A histidine stands near the middle of this site, its ring exposed where a turn of the target meets a helix, and binder side chains reach it from two directions. It belongs to an HTH araC/xylS-type domain-containing protein from Paenibacillus, part of a family of bacterial transcription regulators that bind DNA. Every structure and every outcome here is computed by a model; none has been measured at the bench.

Target sequence: MASIAERIGISPAYLSSVFSQREQEGYIKFLTRIRMEQAAKLLKQSPKQKIYDIAVKVGYISSKHFSHVFKQHYGVPPGEYQEQ

The binder is a 93-residue bundle of three helices.

Starting design: GLLREFREFVKDSDSYYDQIDEMQATGKIDVDKLSSILDKVLAQKKKVMRMIQERIEAGVFDPEADGFMRDTVLHWALHLREVIEGIKARVAQ

Structure prediction before any mutation:
Amino acid sequence: MASIAERIGISPAYLSSVFSQREQEGYIKFLTRIRMEQAAKLLKQSPKQKIYDIAVKVGYISSKHFSHVFKQHYGVPPGEYQEQ
Amino acid sequence: GLLREFREFVKDSDSYYDQIDEMQATGKIDVDKLSSILDKVLAQKKKVMRMIQERIEAGVFDPEADGFMRDTVLHWALHLREVIEGIKARVAQ
Repeated sequence: MASIAERIGISPAYLSSVFSQREQEGYIKFLTRIRMEQAAKLLKQSPKQKIYDIAVKVGYISSKHFSHVFKQHYGVPPGEYQEQ
Repeated sequence: GLLREFREFVKDSDSYYDQIDEMQATGKIDVDKLSSILDKVLAQKKKVMRMIQERIEAGVFDPEADGFMRDTVLHWALHLREVIEGIKARVAQ
């Protein structure tokens, strides 16, 4: 059975595009949590891997952006986290 | 188009982090500049989201490529807003 969106002729992509600001923020915060958990795991599994490479693996195109988000989430920069 | 605007957003946003980092490192917080950065980030986010909406309506939305750009811009804008508002709140105390 098609979803309600498909039954009434509204594409799932269109529905996601009309999300409220609060819903968009909730989605992004959830995605960020998943990415930070994956990043922390990779940092511990690969103590020699460059921070840039880990950032790319978890979906960041800027290691600067990644490092800021990681520090906000874990309280320390990813390089420091990797050494601990 | 969308790709050009996204590339410009990425370039500008890296620069915004540099400016914010310099303010925090020197302790010379320019609240008006922070507000200007936030206005620019929110305007850029709005422009990208409008372009994505136009692509959805035209039936050319690519969930992989356009979705990545959407998610990246939303995440970056949210994070910069939180950082800037946090700094402004601390300065106001």

The histidine is the target's H65. In the starting design, binder helix 1 places Y17 against the target's K64, H65 and H68, pairs D18 with K64, and rests F6 and V10 on I61. Binder helix 3 lays H75 and W76 over the middle of the site, sets L74 and L78 against the target's I28, and uses R81 and E82 for salt bridges to the target's E25 and K29. Helix 2 stays mostly at the edge. This design is the first baseline.

The first design carries two neighbouring mutations on helix 3, H75S and W76I. It is predicted to bind worse than the baseline. H75 had packed among the target's I28, T32, Y60, H65 and V69, with hydrogen bonds to T32 and Y60, while W76 covered I61, S62 and H65. The model finds no placement it trusts for the variant, so its new contacts are unknown. Both replacements are smaller and lack a ring, which may leave the middle of the site poorly filled. The baseline stays.

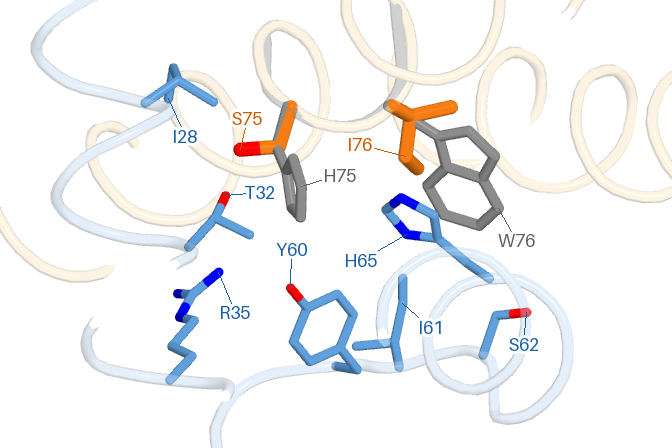
Close-up of H75S and W76I laid onto the earlier design's pose, old side chains gray, new ones orange, and target residues I28, T32, R35, Y60, I61, S62 and H65 blue. Here and below, any dashes link polar atoms that lie close in one sampled model; the discussion ignores those that don't recur across predictions.

On helix 1, the next design has Y17R. It scores below the baseline. Y17 had lain against the target's K64, H65 and H68; for R17 the model gives no dependable position. Arginine gives up the aromatic ring and brings a positive charge towards the target's K64, also positive, which probably counts against it. The baseline is unchanged.

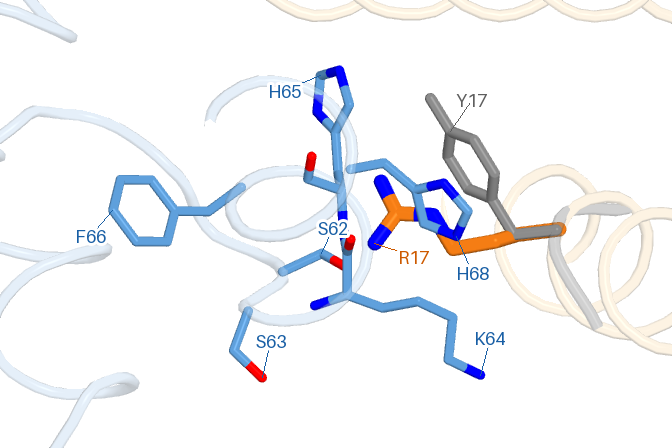
Close-up of Y17R laid onto the earlier design's pose, with target residues S62, S63, K64, H65, F66 and H68.

D14N and H79N are made together, one on helix 1 and one on helix 3. The pair is expected to hurt binding. D14 had hydrogen-bonded to the target's S62, and H79 had packed on H68 and V69 while hydrogen-bonding to Q72. The variant's pose is too uncertain to show which of these survive, and the two mutations can't be told apart. The baseline holds.

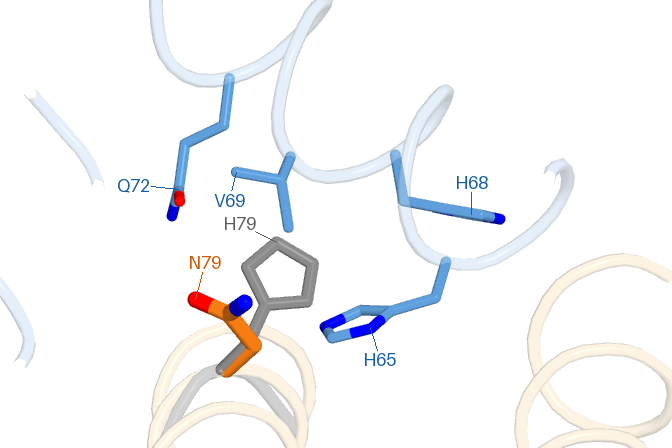
Close-up of H79N laid onto the earlier design's pose, with target residues H65, H68, V69 and Q72.

Another pair follows, D21P on helix 1 and L74R on helix 3. It comes out behind in the prediction. D21 had hydrogen-bonded to the target's H68, and L74 had packed on I28, but the model can't place the variant reliably. Proline tends to disrupt a helix and arginine puts a charge where a greasy side chain met I28; either could be the cause. Neither mutation is kept.

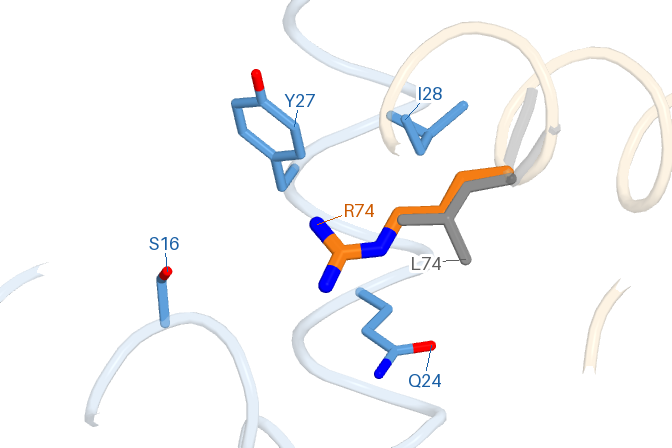
Close-up of L74R laid onto the earlier design's pose, with target residues S16, Q24, Y27 and I28.

Now W76I is made alone, with H75 left in place. It is predicted to be deleterious. W76 had spread over the target's I61, S62 and H65, and no trustworthy pose shows what I76 does instead. A likely reason is that isoleucine covers less surface than tryptophan in these surroundings. W76 remains in the baseline.

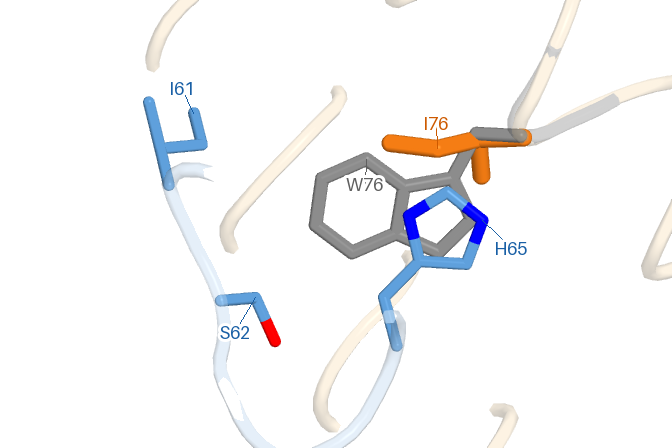
Close-up of W76I laid onto the earlier design's pose, with target residues I61, S62 and H65.

The next design combines M49L on helix 2 with H75D on helix 3. It is predicted to bind far better than the baseline. H75's contacts with the target's T32 and V69 go, but D75 still packs on I28 and Y60, hydrogen-bonds to Y60 and H65, and forms a salt bridge with R35. Elsewhere, Y17 gains a hydrogen bond to H65 and H79 loses its one to Q72. L49 only grazes the target's Q24, where M49 had no lasting contact. An acid among polar groups and a nearby arginine is a plausible gain, though M49L was never tested apart. Both mutations are carried forward.

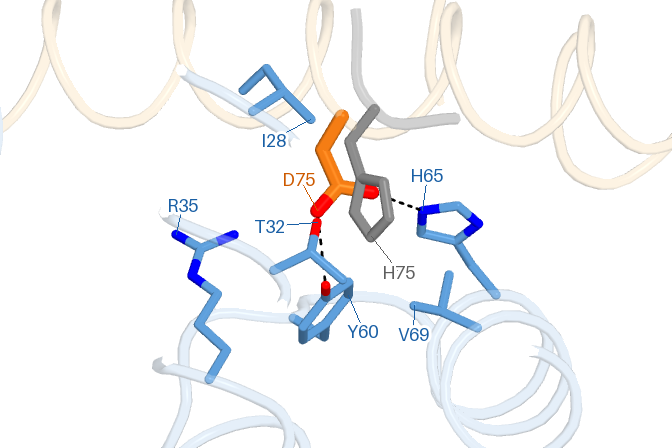
Close-up of H75D, with target residues I28, T32, R35, Y60, H65 and V69.

I56K on helix 2 and H79Y on helix 3 are added to the new baseline. The design scores below it. I56 had rested on the target's P12, and K56 finds no lasting partner. Y79 meets H65, V69 and Q72 in place of H79's T32 and V69, so its own contacts are not poorer. Nearby, however, D75 loses its salt bridge with the target's R35 and its contacts with Y60, gaining only a hydrogen bond to T32. The bulkier tyrosine may be disturbing D75, but the pair leaves that open. Neither is kept.

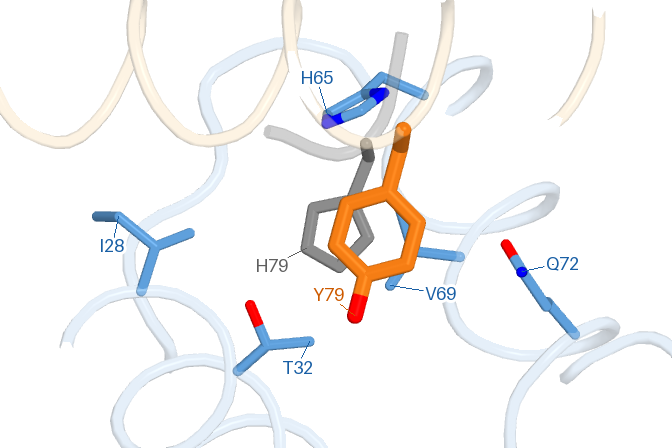
Close-up of H79Y, with target residues I28, T32, H65, V69 and Q72.

Two more helix 3 mutations, D71F and L74S, come together. The design is predicted to bind worse. F71 packs on the target's Y27, I28, L31 and R35, more than D71 reached, but D71's hydrogen bond to Y27 is gone. S74 merely brushes I28, where L74 had also covered Q24 and Y27. The whole pose shifts, and D75 loses its salt bridge with R35 and its hydrogen bond to Y60. The small, polar serine probably gives up useful greasy contact, though its share can't be separated from that of F71. The baseline stands.

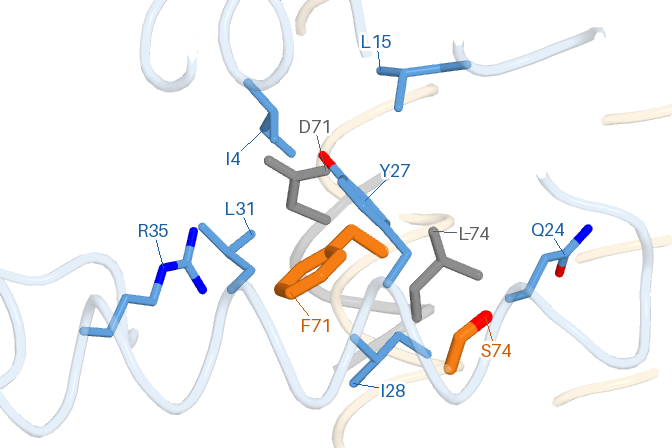
Close-up of D71F and L74S, with target residues I4, L15, Q24, Y27, I28, L31 and R35.

V10I on helix 1 is paired with H79N on helix 3. This design is predicted to bind better than the baseline. I10 packs on the target's I61 just as V10 did, and N79 keeps V69 but drops T32. D75 exchanges its salt bridge with R35 for a hydrogen bond to T32, while F68 loses G59 and L78 loses E25. On paper that is more lost than gained, so the contacts don't explain the improvement, nor do they say which mutation brings it. Both join the baseline.

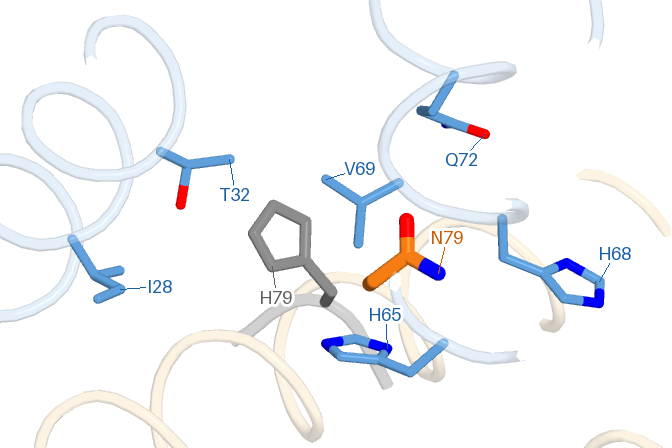
Close-up of H79N, with target residues I28, T32, H65, H68, V69 and Q72.

On helix 2, I56H is tried alone. It is predicted to be neutral. I56 was only grazing the target's S16 in this baseline, and H56 makes no lasting contact at all. With so little at stake, a flat result is unsurprising. I56 stays.

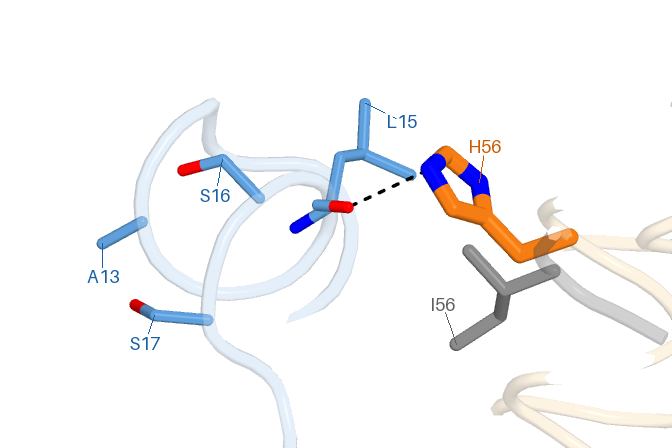
Close-up of I56H, with target residues A13, L15, S16 and S17.

D75E and R81S are made together on helix 3. The design comes out behind in the prediction. E75 keeps all of D75's contacts with the target's I28, T32, Y60 and H65 and adds a salt bridge with R35. S81, by contrast, loses the salt bridge that R81 made with E25. Losing that charge pair is the likelier cost, although the two mutations aren't separated here. The baseline is unchanged.

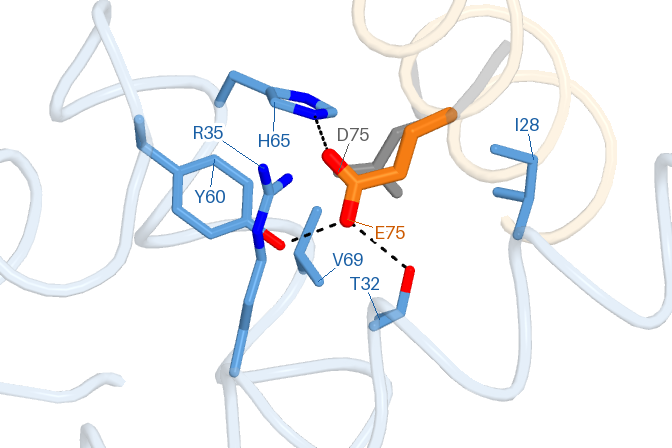
Close-up of D75E, with target residues I28, T32, R35, Y60, H65 and V69.

Y17Q and W76S remove a ring from helix 1 and another from helix 3. The prediction is far worse than the baseline. Y17 had packed on the target's K64, H65 and H68 with a hydrogen bond to H65, and W76 had covered S62 and H65. The model has no firm pose for the variant. Losing both aromatic side chains around H65 may be the reason, with no way to divide the blame.

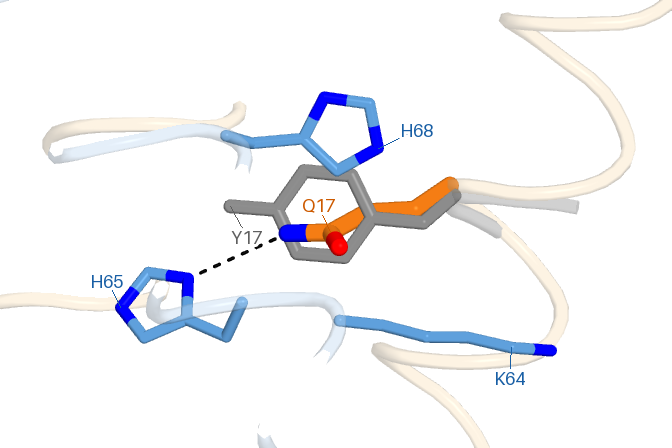
Close-up of Y17Q, with target residues K64, H65 and H68.

Y17F keeps the ring and removes only the hydroxyl. It is nonetheless predicted to bind far worse. F17 holds on to the target's H68 but loses its packing on K64 and H65, along with the hydrogen bond to H65. The hydroxyl, the only group removed, seems to matter in this polar corner. Y17 stays in the baseline.

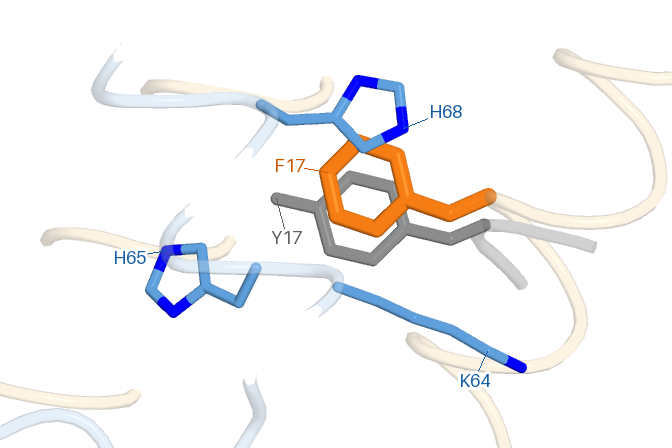
Close-up of Y17F, with target residues K64, H65 and H68.

R81E reverses a charge at the far end of helix 3. It is expected to hurt binding. R81 had made a salt bridge with the target's E25; E81 has no lasting contact. Small gains, N79 against H65 and V83 against Q72, don't make up for it. Two negative charges facing each other would be expected to repel. R81 is retained.

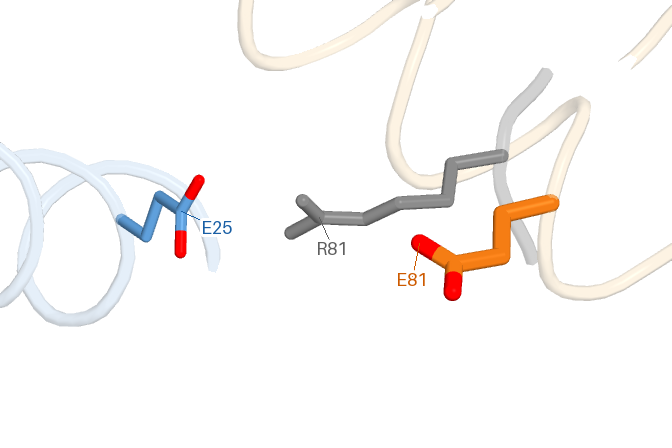
Close-up of R81E, with target residue E25.

W76I returns, this time in a baseline that already carries I10, L49, D75 and N79. It is predicted to be beneficial. I76 keeps H65 and gives up W76's contact with S62. D75 loses its hydrogen bond to the target's T32 and its packing on Y60, while L78 gains E25 and I28, and E82 gains a salt bridge with K29. Those gains at the end of helix 3 may outweigh the losses. Since the same swap lost in the starting design, its value seems to depend on its neighbours. I76 joins the baseline.

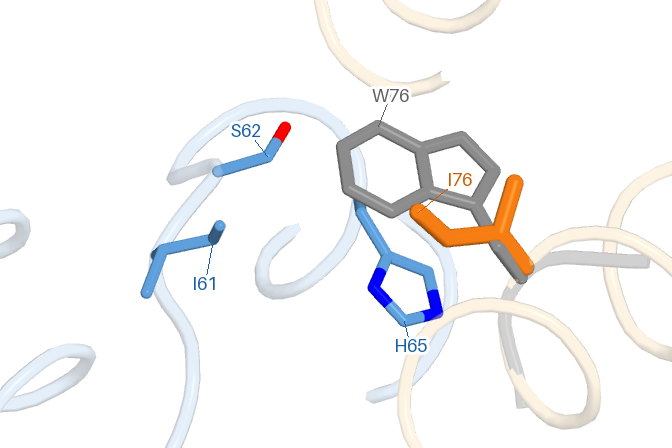
Close-up of W76I, with target residues I61, S62 and H65.

F6K and I10S both alter the start of helix 1. The design scores far below the baseline. K6 still packs on the target's I61, which F6 had only brushed, but S10 scarcely reaches I61 and S62, where I10 had packed firmly on I61. New contacts from Y17 and N79 to H65 don't rescue it. A charged and a polar side chain probably suit greasy I61 poorly, though the two effects are mixed.

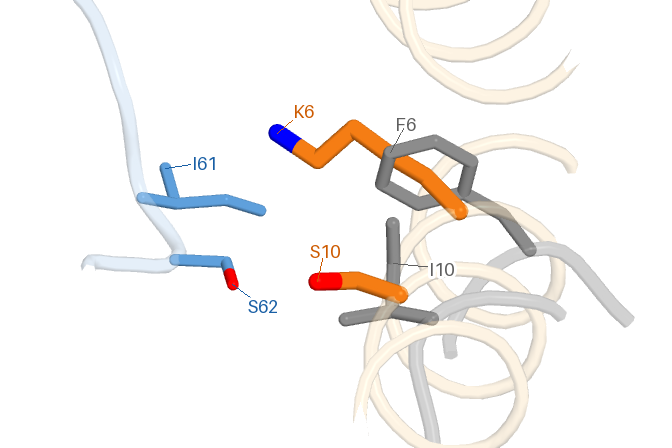
Close-up of F6K and I10S, with target residues I61 and S62.

Y17T is combined with K45S on helix 2. The pair is predicted to bind far worse. Y17 had covered the target's K64, H65 and H68, whereas K45 had only a light touch on Q21. The variant has no pose worth trusting. Threonine keeps a hydroxyl but has no ring, which may be what is missed. Neither mutation is carried forward.

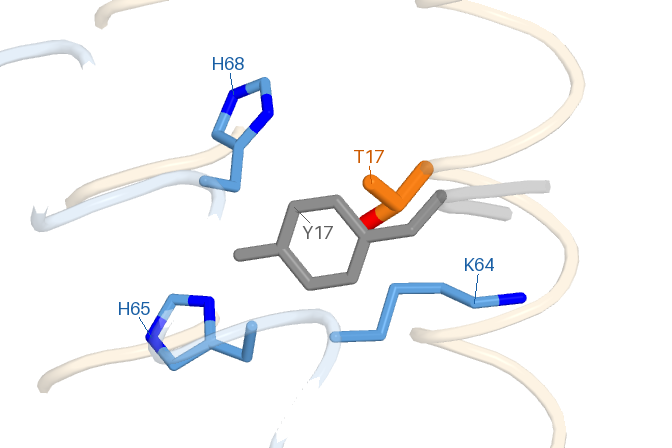
Close-up of Y17T, with target residues K64, H65 and H68.

L74I is a subtle change on helix 3. It makes no real difference in the prediction. I74 packs on the target's Q24 and I28 as L74 did, and adds E25. The two side chains are alike in size and greasiness, which fits the flat result. The baseline keeps L74.

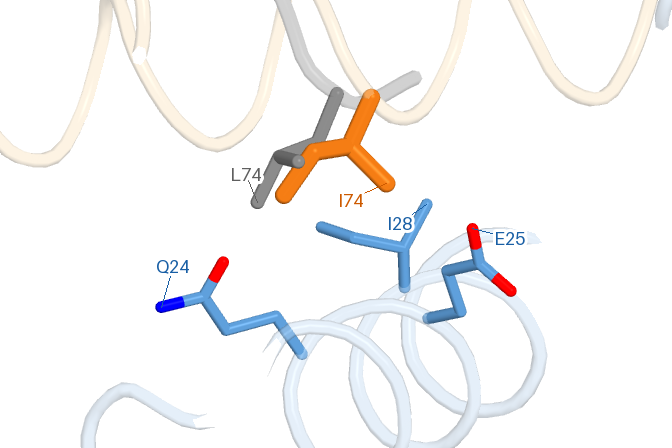
Close-up of L74I, with target residues Q24, E25 and I28.

Y17F appears again, now with E82D on helix 3. The design is predicted to bind worse than the baseline. F17 keeps the target's H65 and H68 but loses K64. D82 just touches K29, where E82 had a salt bridge, and the binder's R81 now brings its own positive charge close to K29. L74 also loses Q24. The missing hydroxyl and the shorter acid are both plausible costs, and the contacts don't rank them.

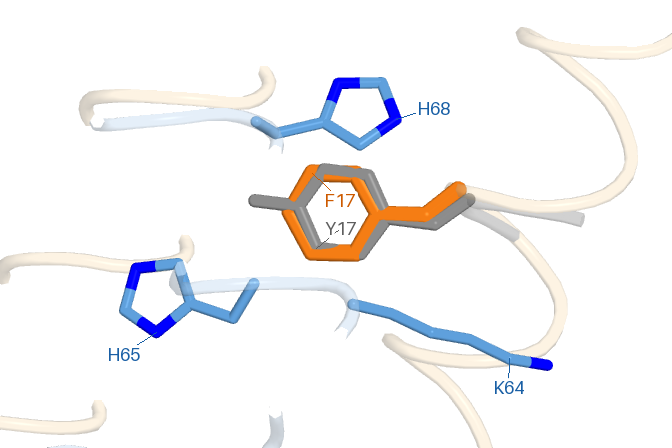
Close-up of Y17F, with target residues K64, H65 and H68.

The best design is therefore the baseline as W76I left it, with V10I, M49L, H75D, W76I and H79N relative to the start. It is predicted to bind far better than the starting design, and the model is confident of its interface.

Final design: GLLREFREFIKDSDSYYDQIDEMQATGKIDVDKLSSILDKVLAQKKKVLRMIQERIEAGVFDPEADGFMRDTVLDIALNLREVIEGIKARVAQ

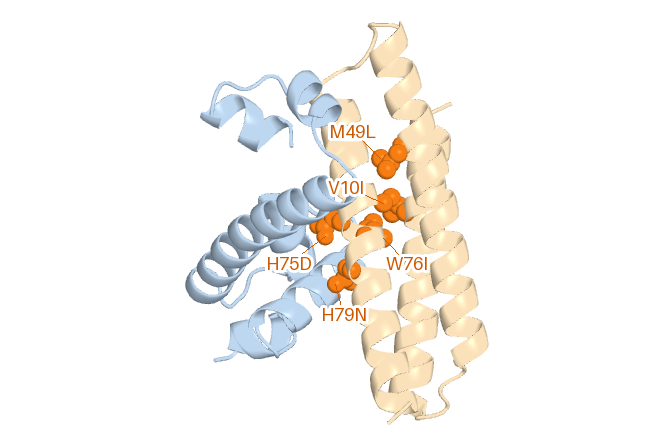
The whole final complex, target pale blue and binder pale orange, with the side chains that differ from the start as orange spheres.

For this target, the predictions favor a tyrosine at binder position 17, over the target's K64, H65 and H68. Arginine, glutamine, threonine and phenylalanine all score worse there, two of them only in company, which suggests that ring and hydroxyl both count. Position 10 faces the target's I61 and appears to want a greasy side chain; serine fared badly, though alongside F6K. Position 74, over I28, accepts leucine or isoleucine equally, while arginine and serine lost in pairs.

At position 75, a short acid beside the target's Y60 and H65 is favored, with the caution that it arrived with M49L. Towards the end of helix 3, charges should oppose the target's: a positive one at 81 for E25, where a reversal is predicted to hurt, and a glutamate at 82 for K29. Position 76 depends on context, since isoleucine lost in the first baseline and won in a later one. Asparagine at 79 has a similarly mixed record, always in pairs. Position 56 matters little when changed to histidine alone. What to avoid, on these predictions, is a lost ring or hydroxyl at 17, a like charge facing E25, and probably polar side chains against I61 or I28.